Reshaping a minibinder against an HTH arsR-type domain-containing protein

The binder covers a patch of an HTH arsR-type domain-containing protein made of helices, strands and nearby loops. Small aliphatic side chains, a tyrosine and a tryptophan give this surface a hydrophobic region, accompanied by polar groups and the positive charges of lysine and arginine.

Target sequence: MPETEHGRIGADAVAASEDSMPDWIDVFALCADATRMKILIAMHAAPDSSVSQLAAATSLGANTVTQALATLYKAGVVDVRADGRYRRWILTHPDVHRLLHQMQAPHSALHPEHHEP

Starting binder, 94 residues: SPPLTREEKRERFMRRLRELLRESGAGPSPAVLAQGSPEEAIESLLFQTDMLLSDADPGDDARLGALLEELFSENFFPEVVELARRLFEVYVAQ

Backbone model:
Amino acid sequence: MPETEHGRIGADAVAASEDSMPDWIDVFALCADATRMKILIAMHAAPDSSVSQLAAATSLGANTVTQALATLYKAGVVDVRADGRYRRWILTHPDVHRLLHQMQAPHSALHPEHHEP
Amino acid sequence: SPPLTREEKRERFMRRLRELLRESGAGPSPAVLAQGSPEEAIESLLFQTDMLLSDADPGDDARLGALLEELFSENFFPEVVELARRLFEVYVAQ
Repeated sequence: MPETEHGRIGADAVAASEDSMPDWIDVFALCADATRMKILIAMHAAPDSSVSQLAAATSLGANTVTQALATLYKAGVVDVRADGRYRRWILTHPDVHRLLHQMQAPHSALHPEHHEP
Repeated sequence: SPPLTREEKRERFMRRLRELLRESGAGPSPAVLAQGSPEEAIESLLFQTDMLLSDADPGDDARLGALLEELFSENFFPEVVELARRLFEVYVAQ
């Protein structure tokens, strides 16, 4: 192949990625934290968890969990839903969800097979 | 008359806490200020406080108080923590 074709192919790939690259950098930065990763793994496995449930699952203190959730919420990675008086946390960022799948993080045992009254 | 509902107590506490933090002359601690604007830091702490209040079991005010004490002591100067503690005492007594 011509010597300059590898350079052109690489440059085209970089140019094609420029629009999405800042978002991926932000995802990696958010995931480069052990506390946030533990919470994300727990949420991926058990959607609709409360703060107390996440604290128990991760062995983190409640204040550590609320601080991490605030960071993830501001970044658009998680969301909260009201369920009566309870607040339920879910993972909403599709790229983070796919990243957890690529790492073979457990999918929820409580997912669709959950018995409903 | 009637006693306040849990939601009304939470809403009243959060409103008064927001006013306290915005009107405080002491403001957030230097560690909090290093993380961003004072306003962003206050809103994040209000959000965390609201999470703790919403997650707490009814009648478990001692545990909730300890968690709030820890949260505020890590983020504010002692005079702000004292005012917040007094506000929580009103929350419990309602």

Most of the binder's contacts come from helix 3, with others from the following loop and helix 4. Structures and outcomes alike reflect a computer model's judgement of the interface, with nothing measured in a lab. Each trial alters the working design, meaning the best so far, and is compared with it.

Trial 1 makes Q48R and S54A in helix 3, and predicted binding is stronger. Q48 lay against target T66 and Q67. The longer arginine keeps these contacts, reaches target A70, and hydrogen bonds to target T66 and the N63 backbone. A54 still rests on target R87, though the backbone hydrogen bond to target R85 goes. Arginine's reach and hydrogen bond donors may explain the gain, but neither change is tested alone. Both are carried forward.

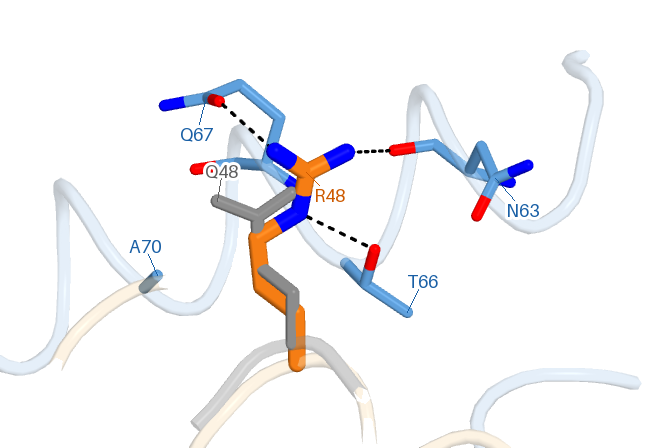
Q48R beside target N63, T66, Q67 and A70, with the old side chain gray, the new one orange and target residues blue. Only one of the repeated predictions is pictured each time, with dashes for its possible hydrogen bonds; only those that persist from model to model count as bonds in the text.

Trial 2 pairs M51V in helix 3 with E70S in helix 4, and the result is expected to be a much weaker binder. Methionine spanned target T66, L69, A70 and W89, whereas the short, branched valine gives up L69 and A70 while picking up target V51. Serine only grazes target N63, to which E70 hydrogen bonded. Lost reach at either position could be responsible, and both changes are dropped.

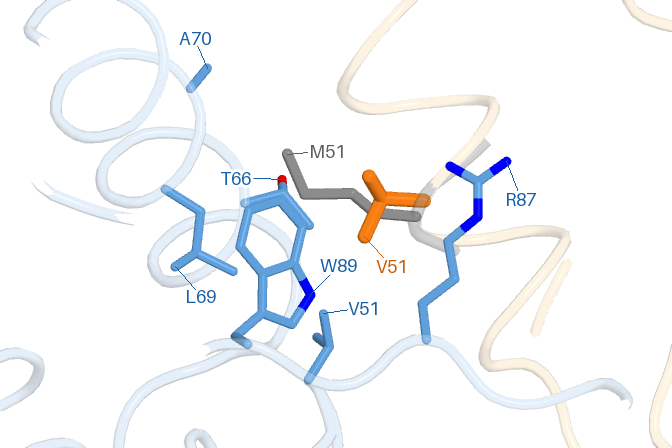
M51V among target V51, T66, L69, A70 and W89.

Trial 3 tries E40L and R48E in helix 3. Predicted binding is far weaker, and the binder can no longer be placed reliably. E40 only brushed target K74 in the working design, while R48 donated hydrogen bonds that glutamate cannot supply. That makes position 48 the likelier cause, though the pair leaves it unproven.

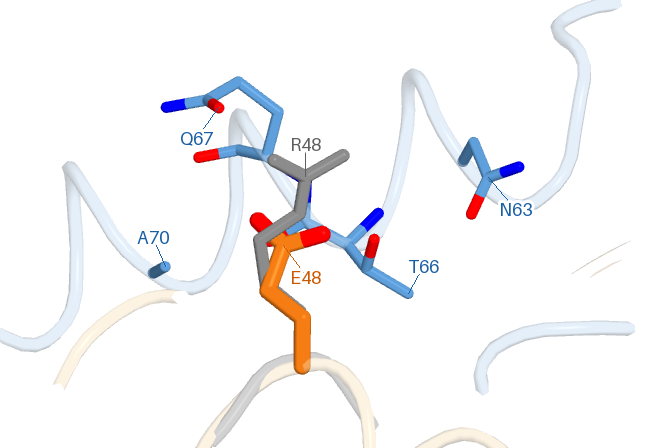
R48E overlaid on the earlier pose, near target N63, T66, Q67 and A70.

In trial 4, D55T at the end of helix 3 makes predicted binding much weaker. Aspartate nestled against target V51 and S52, hydrogen bonding to both the backbone and side chain of S52. With threonine, no dependable binding arrangement emerges. A carboxylate can accept hydrogen bonds through both oxygens, a role that a lone hydroxyl probably cannot fill here.

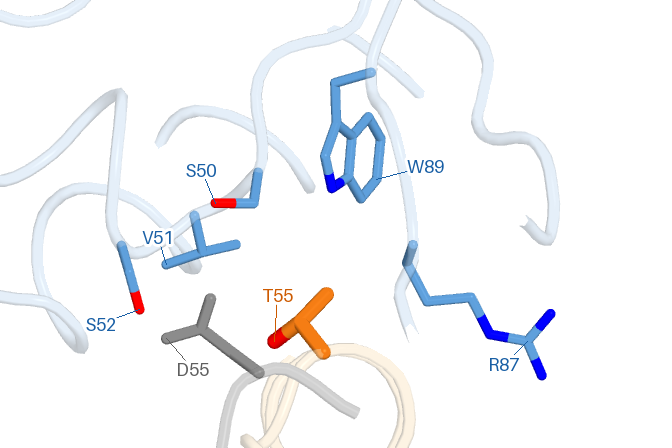
D55T beside target S50, V51 and S52.

Trial 5 combines the reversal R48Q with L71Y in helix 4, and is expected to give a far weaker binder. Glutamine trades arginine's hydrogen bonds for a bond to the backbone of target Q67. Tyrosine presses on target N63, which leucine hardly reached. Binder L67 and E70 lose their hydrogen bonds to N63, and binder L52 replaces L67 against target A62. The bulky ring may disturb helix 4, but its effect cannot be separated from the reversal.

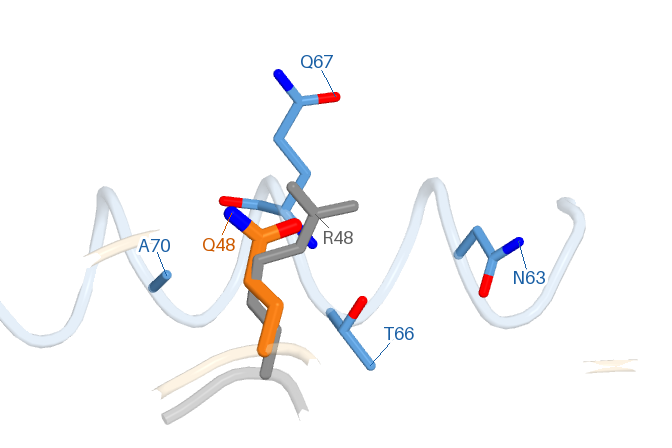
R48Q with target N63, T66, Q67 and A70.

Trial 6 introduces F47Q in helix 3, and predicted binding is much weaker. The phenyl ring lay against target A70, Y73 and W89, and without it the binder's placement is uncertain. Polar glutamine is presumably a poor partner for this hydrophobic, largely aromatic surface.

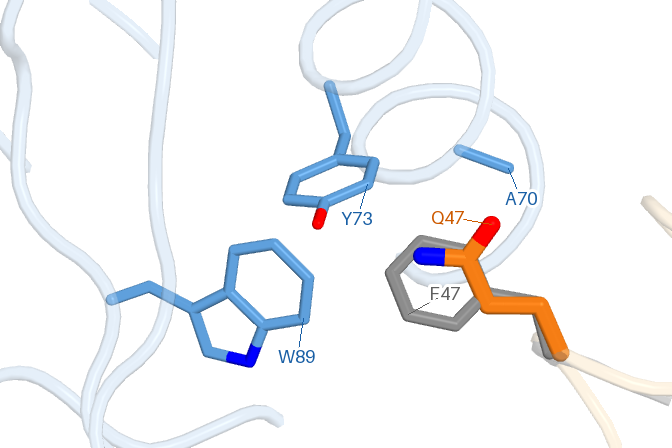
F47Q overlaid on the earlier pose, facing target A70, Y73 and W89.

With L52M and D55L in helix 3, trial 7 is expected to yield a much weaker binder. L52 rested on target T66 and D55 bonded to target S52, but the new complex is too uncertain to read. Leucine's side chain cannot replace aspartate's hydrogen bonds, which may be explanation enough. Methionine's share is unknown.

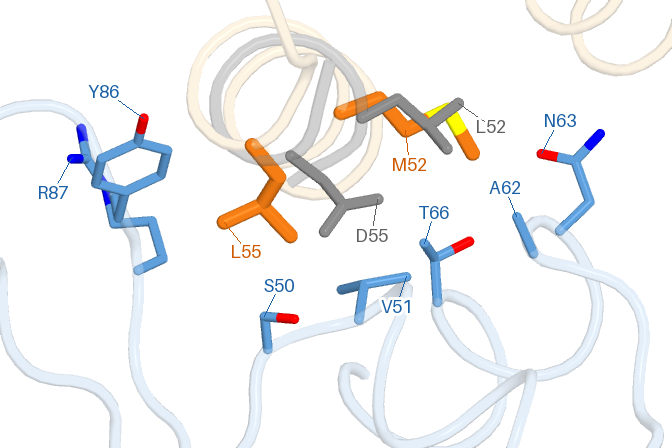
D55L and L52M overlaid on the earlier pose, near target V51, A62, N63 and T66.

Trial 8 places R6P in helix 1, and predicted binding is stronger. R6 sat close to target R85, positive beside positive, while proline makes no lasting target contact. Relief of repulsion is the likely benefit, and proline is often tolerated at the start of a helix. R6P joins the working design.

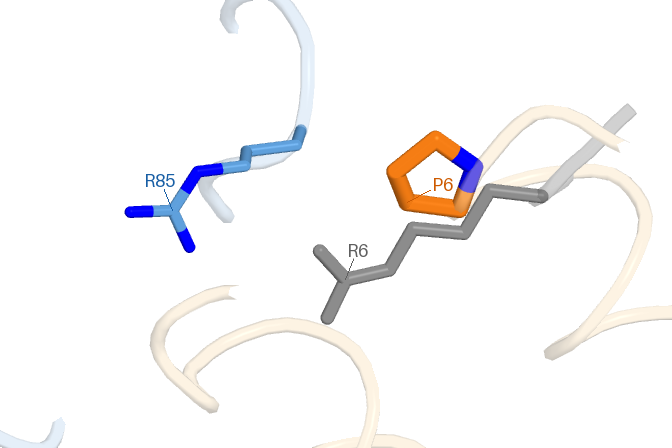
R6P and target R85.

Trial 9 makes I42E in helix 3, leaving predicted binding essentially unchanged. Neither side chain keeps up a contact with the target, which probably explains why even a new charge on the main binding helix matters so little. The working design retains I42.

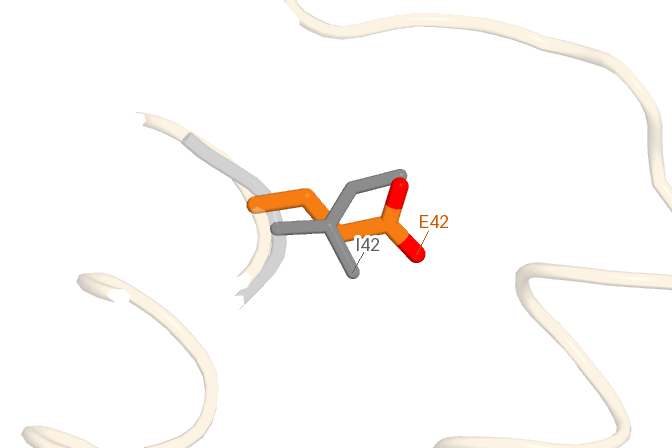
I42E, with no target residue near enough to draw.

Trial 10 tests F47K, and the variant is expected to be a far weaker binder. The ring's contacts with target A70, Y73 and W89 give way to an unreliable placement. Lysine has a long hydrocarbon stem, but it lacks a flat face and ends in a charge, possibly an added burden near target K74.

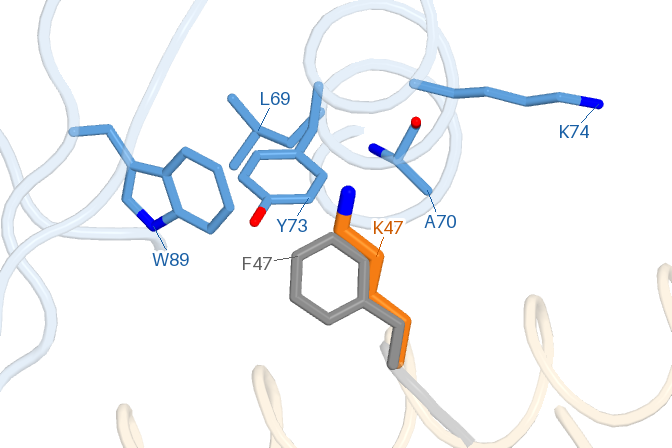
F47K overlaid on the earlier pose, by target A70, Y73, K74 and W89.

In trial 11, E40H and L52F together leave predicted binding much weaker. In the current working design, E40 forms a salt bridge with target K74 and L52 meets target T66. The variant has no trustworthy pose. Histidine removes the negative charge and phenylalanine may be too bulky, so either could contribute.

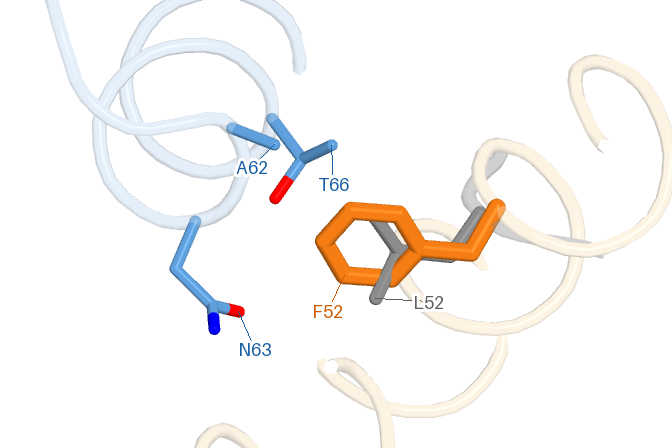
L52F near target A62, N63 and T66.

Trial 12 makes D55I, for which predicted binding is far weaker. The model finds no convincing fit. Isoleucine might seem suited to neighbouring target V51, but its side chain cannot hydrogen bond to target S52, suggesting that aspartate's polar bonds matter more here than hydrophobic contact.

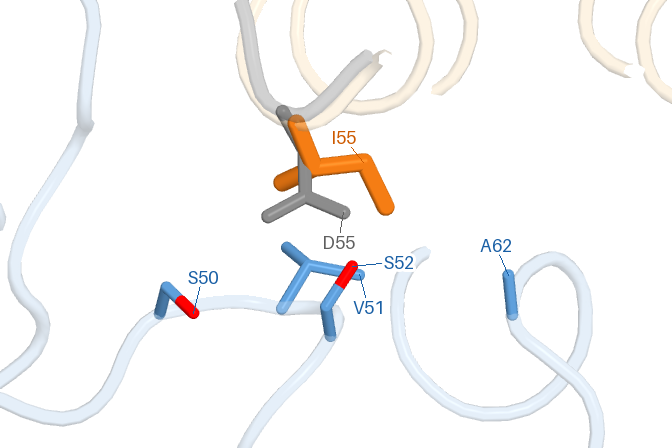
D55I overlaid on the earlier pose, beside target S50, V51, S52 and A62.

Trial 13 joins D55V to D57Y in the following loop. This is expected to be a much weaker binder, and its position on the target is unresolved. The changes remove the carboxylates that hydrogen bonded to target S52 and formed a salt bridge with target R85. Since other replacements of D55 are costly alone, little can be concluded about the tyrosine.

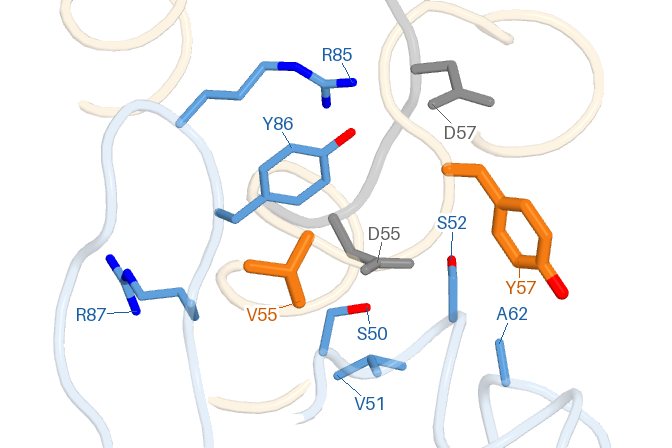
D55V and D57Y overlaid on the earlier pose, near target V51, S52, R85 and Y86.

Trial 14 puts L71R in helix 4, and predicted binding is weaker. Where leucine skimmed target N63, arginine lies against it and hydrogen bonds to it and to target T66. Binder L52 and L67 also gain contact with target A62 and N63, respectively. However, binder R48 loses its hydrogen bonds to N63 and T66. The arginines appear to compete for partners, showing why new contacts must be weighed against those they displace.

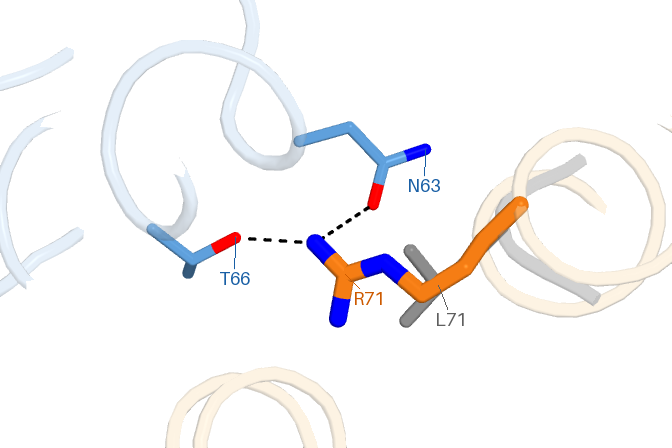
L71R beside target N63 and T66.

Trial 15 brings L67N in helix 4 and F77R in a loop, and is expected to give a stronger binder. N67 preserves the backbone hydrogen bond to target N63 but gives up leucine's contact with target A62. Position 77 has no persistent target contact before or after. The contacts do not explain the gain, and neither change can be credited alone. Both enter the working design.

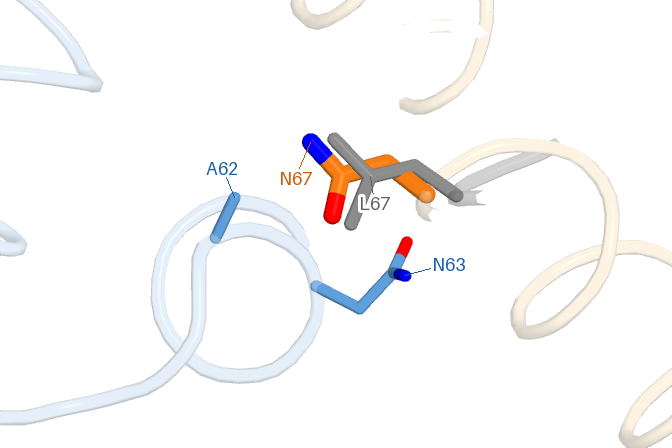
L67N with target A62 and N63.

Under L52V and D57E in trial 16, predicted binding is much weaker. Leucine sat against target T66, while the shorter valine scarcely reaches target T66 or N63. Glutamate keeps the salt bridge to target R85 and adds a hydrogen bond to target Y86. Lost packing is a plausible cause, although the longer acid could also strain the loop.

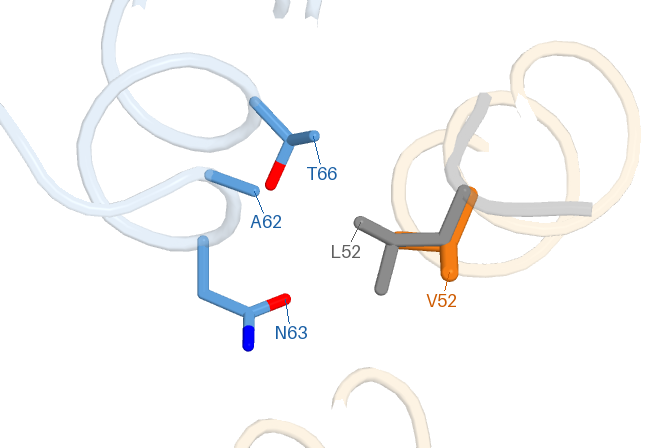
L52V beside target A62, N63 and T66.

Trial 17 makes S44Y and F47A in helix 3, and a far weaker binder is expected. Tyrosine settles on target A70, which serine only grazed, but alanine loses the phenyl ring's contacts with target A70, Y73 and W89. A ring one helical turn away apparently does not stand in for F47.

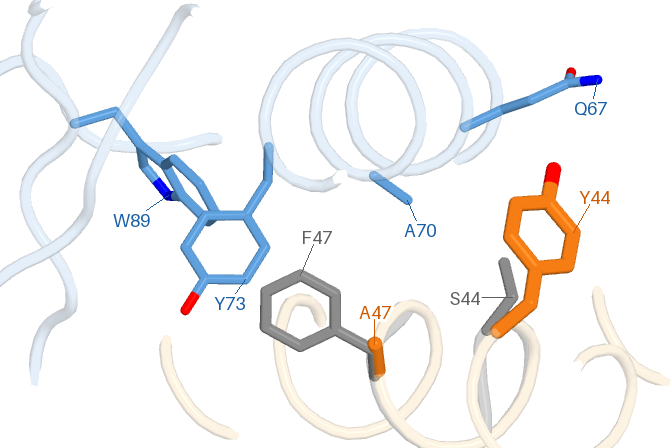
F47A and S44Y with target Q67, A70, Y73 and W89.

Trial 18 combines L52V with L71R, and predicted binding is much weaker, with no reliable placement. L52 leaned on target T66 and L71 lightly touched target N63. Poorer packing and competition with binder R48 may add up, as the earlier variants suggest. Neither change is kept.

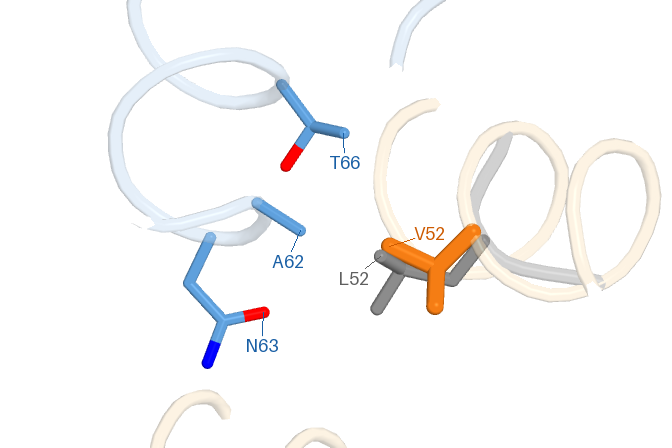
L52V near target A62, N63 and T66.

The best design is the one from trial 15, carrying R6P, Q48R, S54A, L67N and F77R. Its interface is modelled with confidence, and it is expected to be a much stronger binder than the starting design.

Final binder: SPPLTPEEKRERFMRRLRELLRESGAGPSPAVLAQGSPEEAIESLLFRTDMLLADADPGDDARLGANLEELFSENFRPEVVELARRLFEVYVAQ

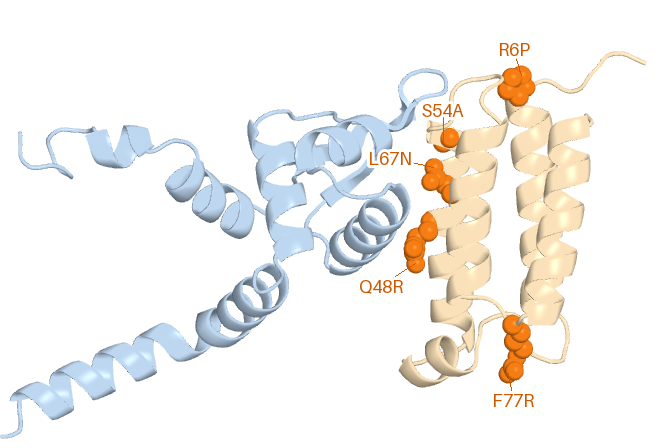
The final complex, with the target pale blue, the binder pale orange and side chains that differ from the start as orange spheres.

The predictions favor a binder whose helix 3 presents an aromatic ring at position 47 to target A70, Y73 and W89, and an aspartate at 55 to target S52. Single changes support these most directly. Paired changes suggest arginine at 48 for target N63 and T66, a long hydrophobic side chain at 51, and leucine at 52. Around them, the best model keeps binder E40, D50 and D57 opposite target K74, R87 and R85, and binder N67 and E70 bonded to target N63. The predictions argue against polar or small residues at 47, branched or hydrophobic replacements at 55, arginine at 6 near target R85, and large side chains at 71 that disturb existing hydrogen bonds around target N63.